Mutating a minibinder against a VapC family toxin

The target is a VapC family toxin from a type II toxin-antitoxin system of Sphingomonadales. The binding site is a mostly helical surface, where nonpolar side chains lie beside small polar residues and loops.

Target sequence: MSRVFDASAVLALLNNEKGAGKAASLIAGSSLSAVKAIEVQQKLIDVGMEAVAAETMLASLGLHITPFDAQQASIAASLRPIARQHRLSLADCACIALSRALQLPALSGDQAWKQISKEAGFTFDNVRR

Starting minibinder, 80 residues: MKEERKKQLLRLFRAQMLVHRDYFNEAFGLNFTIKDIQNLSDEEIEKIAIEFAASPEDSEEALAEAKEFFREEMKELENE

The predicted pose of the binder on its target:
């Protein structure tokens, strides 16, 4: 069943953290916002990986990296009141916007997303459960 | 350090086995569950990574890119 992956779900898989098995079982045919791909690659670079290697390693996971477009921008912008109240980053809003645009659950390890999911109009799937 | 770089490489390879479990089981005659892969030792992971890096180029496009990455990284570790 397809998901929209948050960076935390991708990193749980890459680091064999709690939830790695669930992430692995869901990743085929799933999507990642191009904006969240920045975050994943930067995390890999922070631990010493060269930029080209980080890009290659992410690409090897079989996620569809979805370009960020104007429809997603409008959805992400509409989240501003929720984003201010719950301190969602721009990248978080991009992920949620893709989840809404594709009508697929957002897979994340960030428990705060559970609280906001109904108001923000997306389904939260907890990678760690 | 060579040891830390190797540990990072093996962690990444474990992720490849988790994502492409059906491929690794079929191609290497294994019957690992996801839990099995999560619990493999670094030594066991390394043995499979060496076989994977040496195997033919008949894998999926995503696996072909991963194979080239691991082939290059394993080669660099031997030279360092």
């Amino acid at each position: 069943m397809s998901r929209v992956f948050d960076a935390s779900a991708v990193l749980a898989l890459l680091n064999n953290e709690k939830g790695a098995g669930k992430a692995a079982s869901l990743i085929a045919g799933s999507s990642l916002s191009a904006v969240k791909a920045i975050e994943v690659q930067q995390k890999l670079i922070d631990v010493g990986m060269e930029a080209v290697a980080a890009e290659t390693m992410l690409a090897s996971l079989g996620l569809h990296i979805t370009p960020f477009d104007a429809q997603q921008a409008s959805i992400a912008a509409s989240l501003r009141p929720i984003a201010r109240q719950h301190r969602l980053s721009l990248a978080d809003c991009a992920c949620i916007a893709l989840s809404r645009a594709l009508q697929l659950p957002a897979l994340s390890g960030d428990q705060a997303w559970k609280q906001i999911s109904k108001e923000a109009g997306f389904t939260f799937d907890n990678v760690r459960r | 350090m060579k040891e830390e770089r190797k540990k990072q490489l093996l962690r990444l390879f474990r992720a490849q086995m988790l994502v492409h479990r059906d491929y690794f089981n079929e191609a290497f005659g294994l019957n690992f569950t996801i839990k099995d892969i999560q619990n493999l030792s670094d030594e066991e992971i390394e043995k499979i990574a060496i076989e994977f890096a040496a195997s033919p180029e008949d894998s999926e496009e995503a696996l072909a890119e991963a194979k080239e990455f691991f082939r290059e990284e394993m080669k660099e570790l031997e030279n360092e």

All structures and effects on binding described here come from computational prediction, not laboratory measurement. Each variant carries one binder mutation and is compared with the working design, the best one so far.

1. Claim: the Q38→H variant and the working design bind the target about equally. True or false? Prediction: False; the variant is expected to bind worse. In binder helix 3, Q38 hydrogen-bonds to target N16, partly through its backbone. Histidine still bonds to N16 but gives up the backbone interaction, and binder A62 loses contact with target S60. These losses may explain the decline, and Q38 stays.

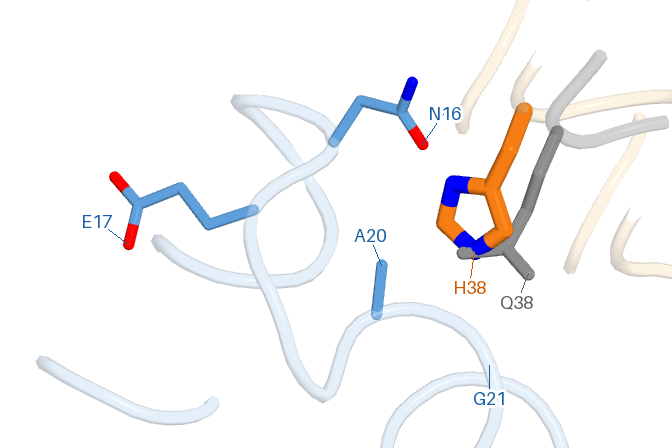
Q38→H beside target N16, E17, A20 and G21, with the old side chain gray, the new one orange and target residues blue. Throughout, dashed lines are the polar contacts of just the one model drawn; the description keeps to bonds found in a majority of the models.

2. Does V19→F cost anything in binding? Prediction: Yes, a large loss is computed. V19, in binder helix 1, rests against the nonpolar target residues L13, I27 and L61. With phenylalanine, the binder cannot be placed reliably on the target. The ring is probably too bulky for this space, and valine is retained.

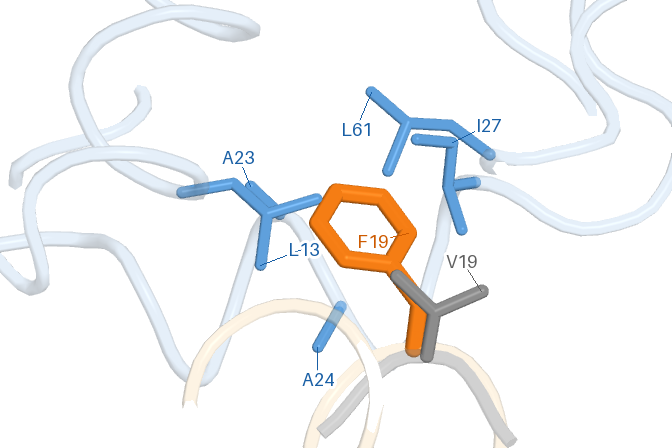
V19→F laid onto the earlier design's pose, with target L13, A23, A24, I27 and L61.

3. Hypothetically, would Q16→H make binding worse or better? Prediction: Neither, as modelled. Histidine preserves the hydrogen bond from this helix 1 position to target S60 and also lies against M57 and S60. Binder V19 trades target L61 for A24, while binder E65 gains contact with target S60 and binder H20 and A62 lose theirs. The gains and losses appear to cancel, so Q16 stays.

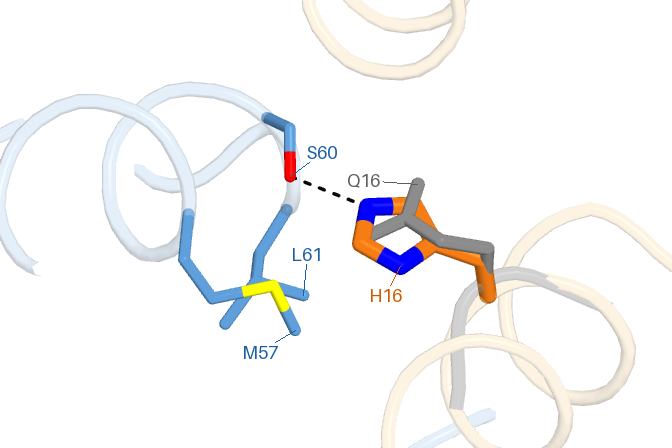
Q16→H with target M57, S60 and L61.

4. Does A15→Y seem likely to improve, impair or maintain binding? Prediction: It likely impairs binding severely. The methyl group of A15, in binder helix 1, sits against target L13 and L14, whereas tyrosine yields no dependable bound arrangement. The helix presumably approaches the target too closely here to admit a ring. The mutation is dropped.

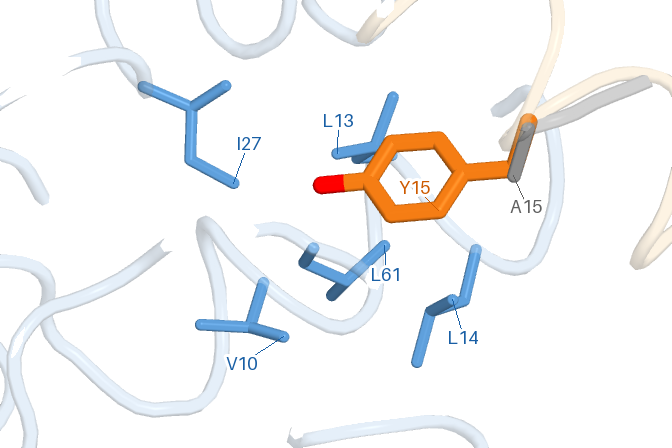
A15→Y laid onto the earlier design's pose, with target V10, L13, L14, I27 and L61.

5. Does the A62→E variant represent an improvement? Prediction: No; computed binding is neither better nor worse. Glutamate at this helix 5 position touches target S60 as alanine does, while binder V19 loses contact with target L61. The added charge finds no evident partner, which may be why it brings no gain. A62 remains.

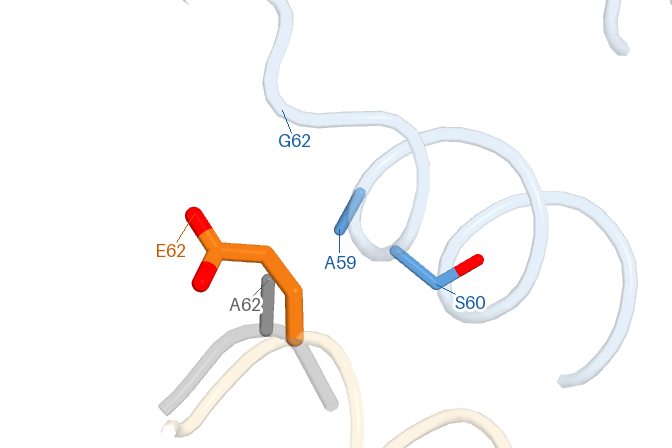
A62→E with target A59, S60 and G62.

6. Claim: the A62→G variant is a better binder than the working design. Agree or disagree? Prediction: Disagree; it is modelled as about equal. Lacking alanine's methyl group, glycine only grazes target S60, and binder V19 again loses target L61. The contact at binder position 62 seems to contribute little, and the working design is unchanged.

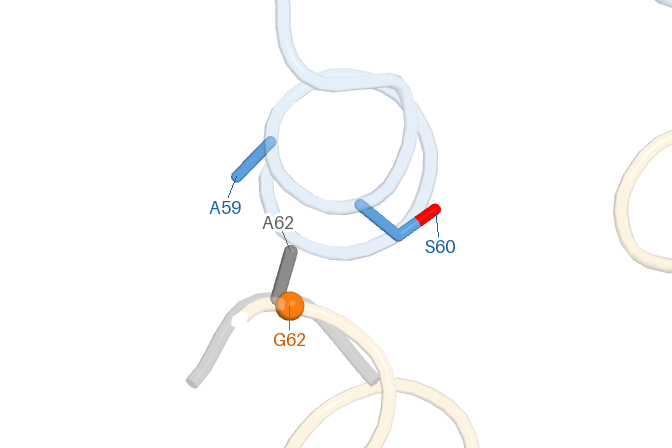
A62→G with target A59 and S60.

7. Claim: the L18→M variant binds about as well as the working design. True or false? Prediction: False; it is expected to bind better. L18, in binder helix 1, leans on target L13, whereas methionine lightly brushes L13, N16, A20 and A24. Binder V19 also gains target A24, and binder F69 gains target M49. The flexible, unbranched side chain may let the surrounding surfaces settle together more closely. L18→M joins the working design.

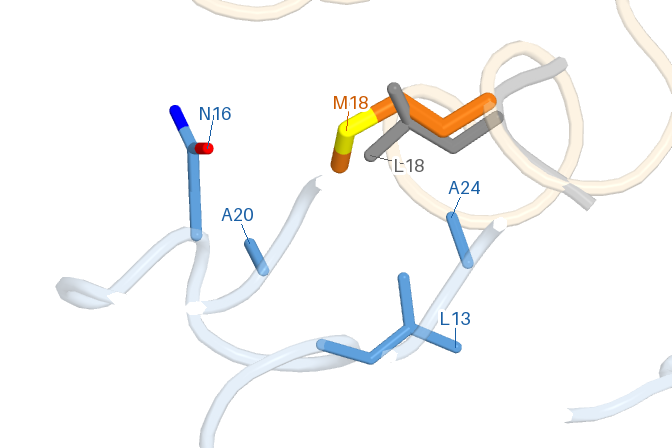
L18→M with target L13, N16, A20 and A24.

8. Is there a cost in binding to A15→F? Prediction: Yes, a heavy one is computed. Alanine's fit against target L13 and L14 gives way to a complex too uncertain to interpret. Phenylalanine fares as poorly as tyrosine at this helix 1 position, which points to the bulk of the ring rather than tyrosine's hydroxyl. A15 stays.

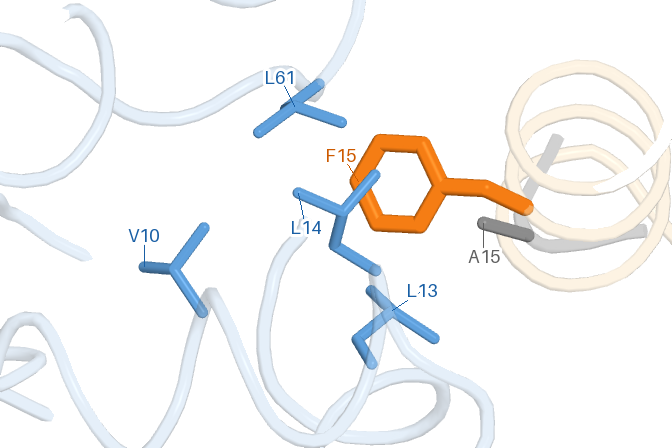
A15→F with target V10, L13, L14 and L61.

9. Would L12→Y make this binder worse or better? Prediction: Far better, as modelled. In the working design, helix 1 residue L12 meets target L14, M49 and M57. Tyrosine keeps these partners and reaches L44 as well, suggesting that its ring fills the nonpolar patch more completely. Binder Q8 gains a hydrogen bond to target N15, and binder I34 meets target S25. The gain comes even though binder V19 loses target A24 and binder Q38 stops hydrogen-bonding to target N16. L12→Y is carried forward.

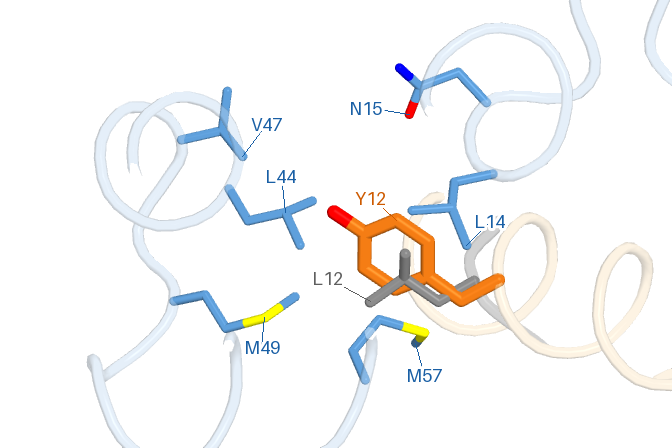
L12→Y with target L14, N15, L44, V47, M49 and M57.

10. Should A62→D improve, impair or maintain binding? Prediction: It likely maintains binding. Aspartate takes over alanine's contact with target S60, and the other contacts hold. As with glutamate, a negative charge on this part of helix 5 appears to offer nothing extra, so it is not adopted.

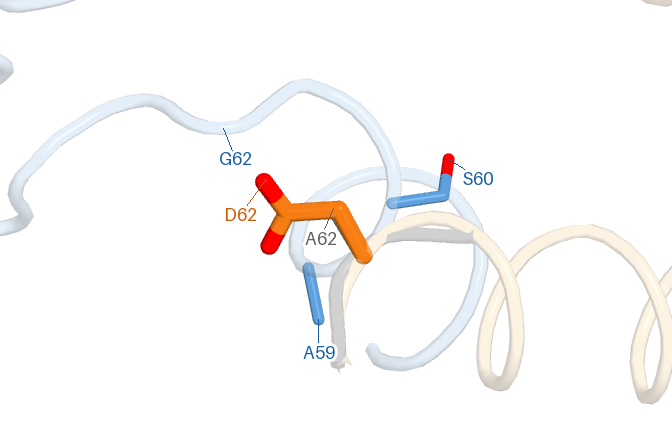
A62→D with target A59, S60 and G62.

11. Is the F69→S variant an improvement? Prediction: No, a large regression in binding is expected. F69, in binder helix 5, covers target M49, A53 and M57, while serine scarcely reaches A53. Binder Q8 swaps its hydrogen bond to target N15 for contact with V47, and binder A62 and E65 lose target S60 and A59, respectively. A small polar side chain probably leaves the nonpolar patch poorly covered and loosens its surroundings. F69 is retained.

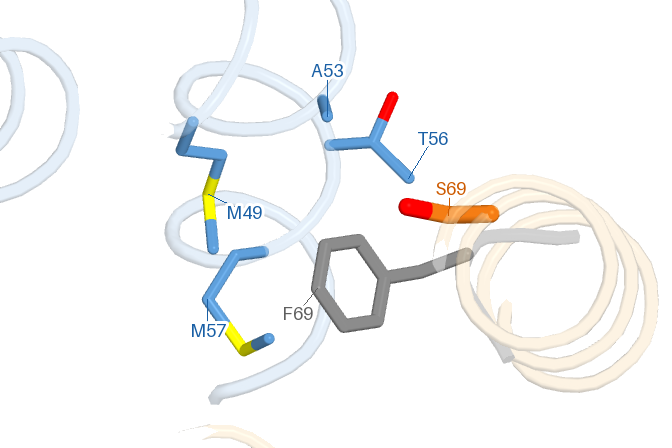
F69→S with target M49, A53, T56 and M57.

12. Claim: the E65→K variant binds better than the working design. Agree or disagree? Prediction: Agree; computed binding improves. Both side chains extend from binder helix 5 to target T56, A59 and S60, so the contacts do not explain the gain. A positive charge might suit the glutamate-rich stretch of binder around it, but that is conjecture. E65→K enters the working design.

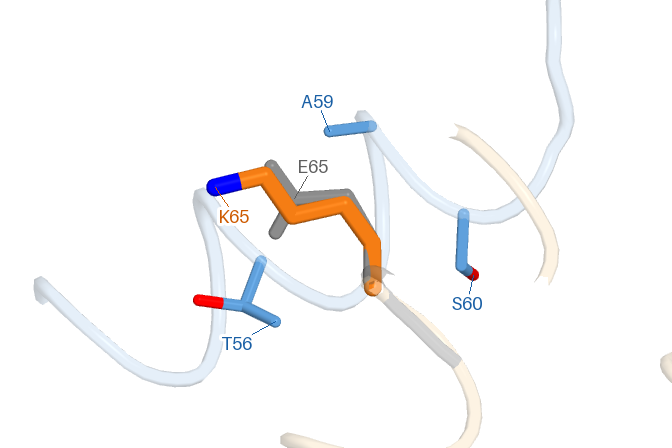
E65→K with target T56, A59 and S60.

13. Claim: the E51→Q variant and the working design bind about equally. True or false? Prediction: True, as modelled. Neither side chain at this helix 4 position makes lasting contact with the target, so removing the charge plausibly goes unfelt at the interface. E51 stays.

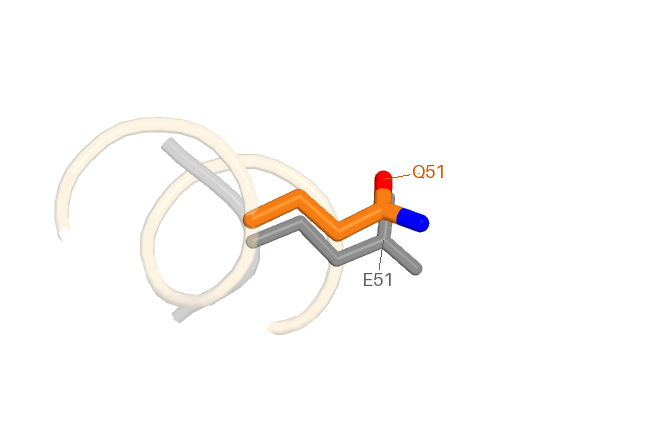
E51→Q, with no target residue close enough to be drawn.

14. Does V19→A sacrifice any binding? Prediction: No; binding is expected to hold. Valine in helix 1 sits against target L13, I27 and L61, while alanine only skims L13, A24 and I27. Binder M18 gains contact with target L13 and may compensate. Taken with the phenylalanine result, this suggests that position 19 tolerates shrinking much better than added bulk. V19 remains.

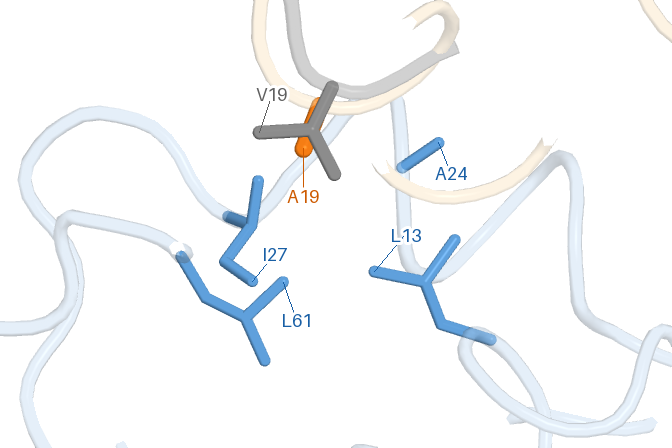
V19→A with target L13, A24, I27 and L61.

15. Hypothetically, would Q38→E weaken binding or strengthen it? Prediction: Neither; computed binding is about the same. By now Q38, in helix 3, only brushes target A20 and G21. Glutamate hydrogen-bonds to the G21 backbone, and binder R11 and R14 gain hydrogen bonds to target N16. These polar interactions may do little more than replace bonds to water. The mutation is not kept.

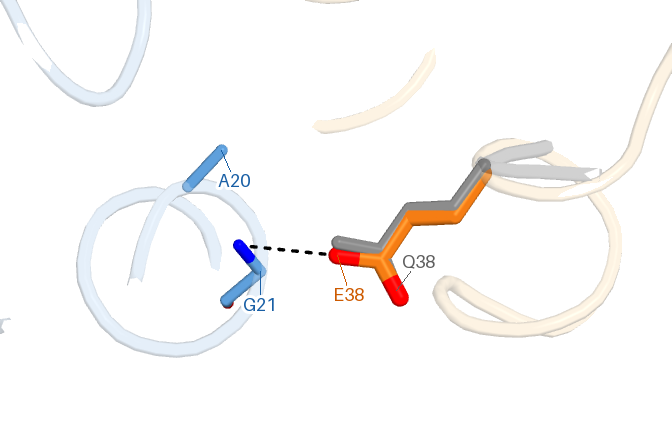
Q38→E with target A20 and G21.

16. Is R11→N likely to improve, impair or maintain binding? Prediction: It likely maintains binding. Like arginine, asparagine at this helix 1 position lies against target N15 and N16, and it adds a hydrogen bond to the N15 backbone. Binder M18 gains target A24, and binder F70 gains target M57. The contacts do not reveal why these additions bring no benefit. R11 stays.

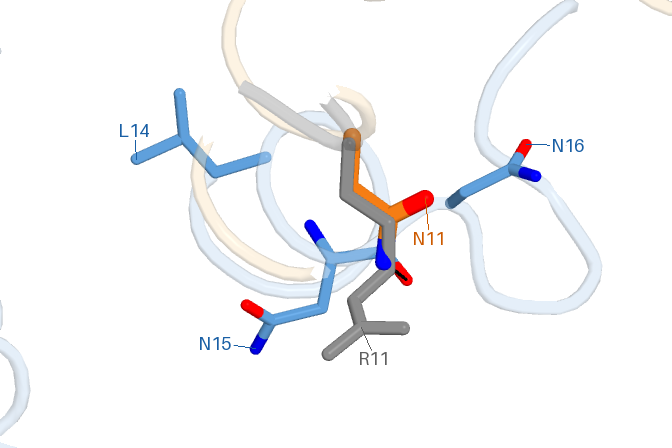
R11→N with target L14, N15 and N16.

17. Does the Q16→V variant improve on the working design? Prediction: No; modelled binding is neither better nor worse. Valine's side chain cannot make glutamine's hydrogen bond from helix 1 to target S60 and hardly reaches that residue, while binder F70 gains contact with target M57. The bond appears dispensable, though Q16 is retained.

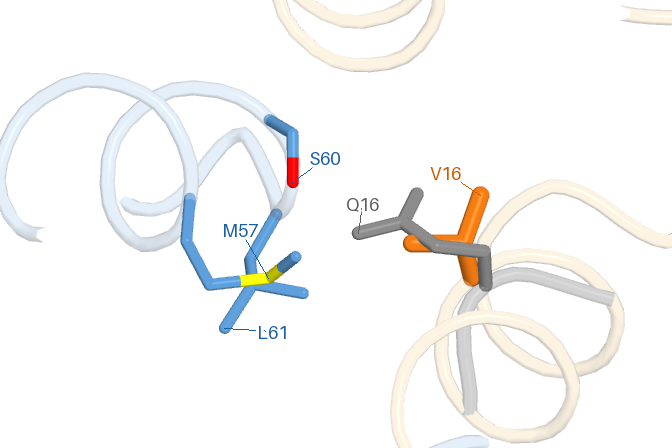
Q16→V with target M57, S60 and L61.

18. Claim: A62→E, made in the current working design, gives a better binder. Agree or disagree? Prediction: Disagree; it is expected to be about equal. Glutamate keeps alanine's contact with target S60 and extends to target G62. This helix 5 position again seems indifferent to the side chains tried, and the mutation is left out.

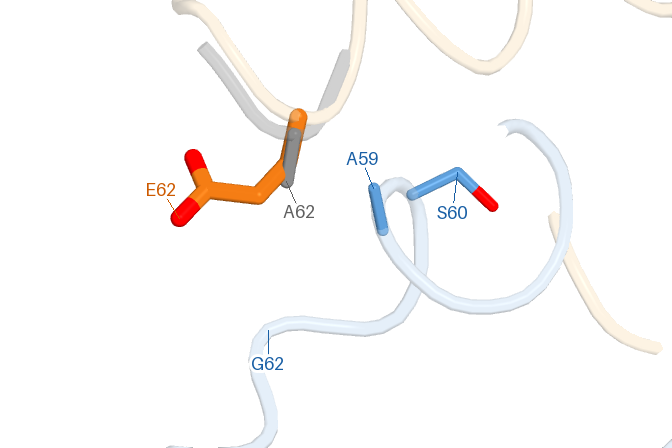
A62→E with target A59, S60 and G62.

The best design overall carries L12→Y + L18→M + E65→K. It is predicted to bind far better than the starting design, and its interface is modelled with confidence.

Final sequence: MKEERKKQLLRYFRAQMMVHRDYFNEAFGLNFTIKDIQNLSDEEIEKIAIEFAASPEDSEEALAKAKEFFREEMKELENE

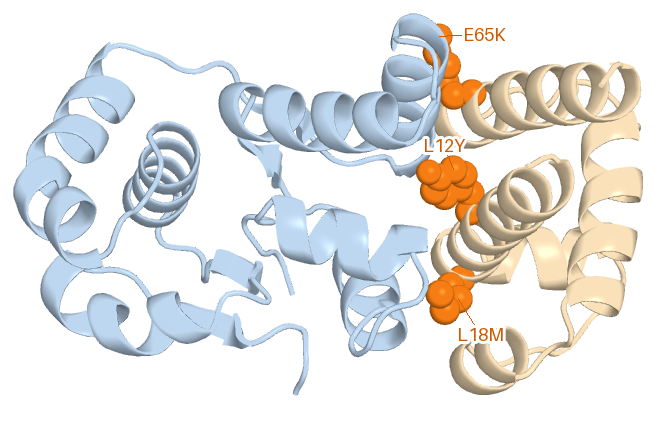
The whole final complex, with the target pale blue, the binder pale orange and the side chains that differ from the start as orange spheres.

What does this target want from a binder? The predictions favor large aromatic side chains over the nonpolar patch around target M49 and M57, supplied by binder Y12 in helix 1 and F69 in helix 5. Near target L13 they favor a close, compact fit, with alanine at binder position 15, valine or alanine at 19, and flexible methionine at 18. At binder position 65 they prefer lysine to glutamate, for reasons the contacts leave open.

Binder positions 11, 16, 51 and 62 accept the substitutions tried without a predicted gain, and extra hydrogen bonds around target N15 and N16 do not reliably help. The predictions argue against histidine at binder position 38, at least in the starting design. They argue most strongly against aromatic rings at binder positions 15 and 19, and against replacing the ring at 69 with a small polar side chain.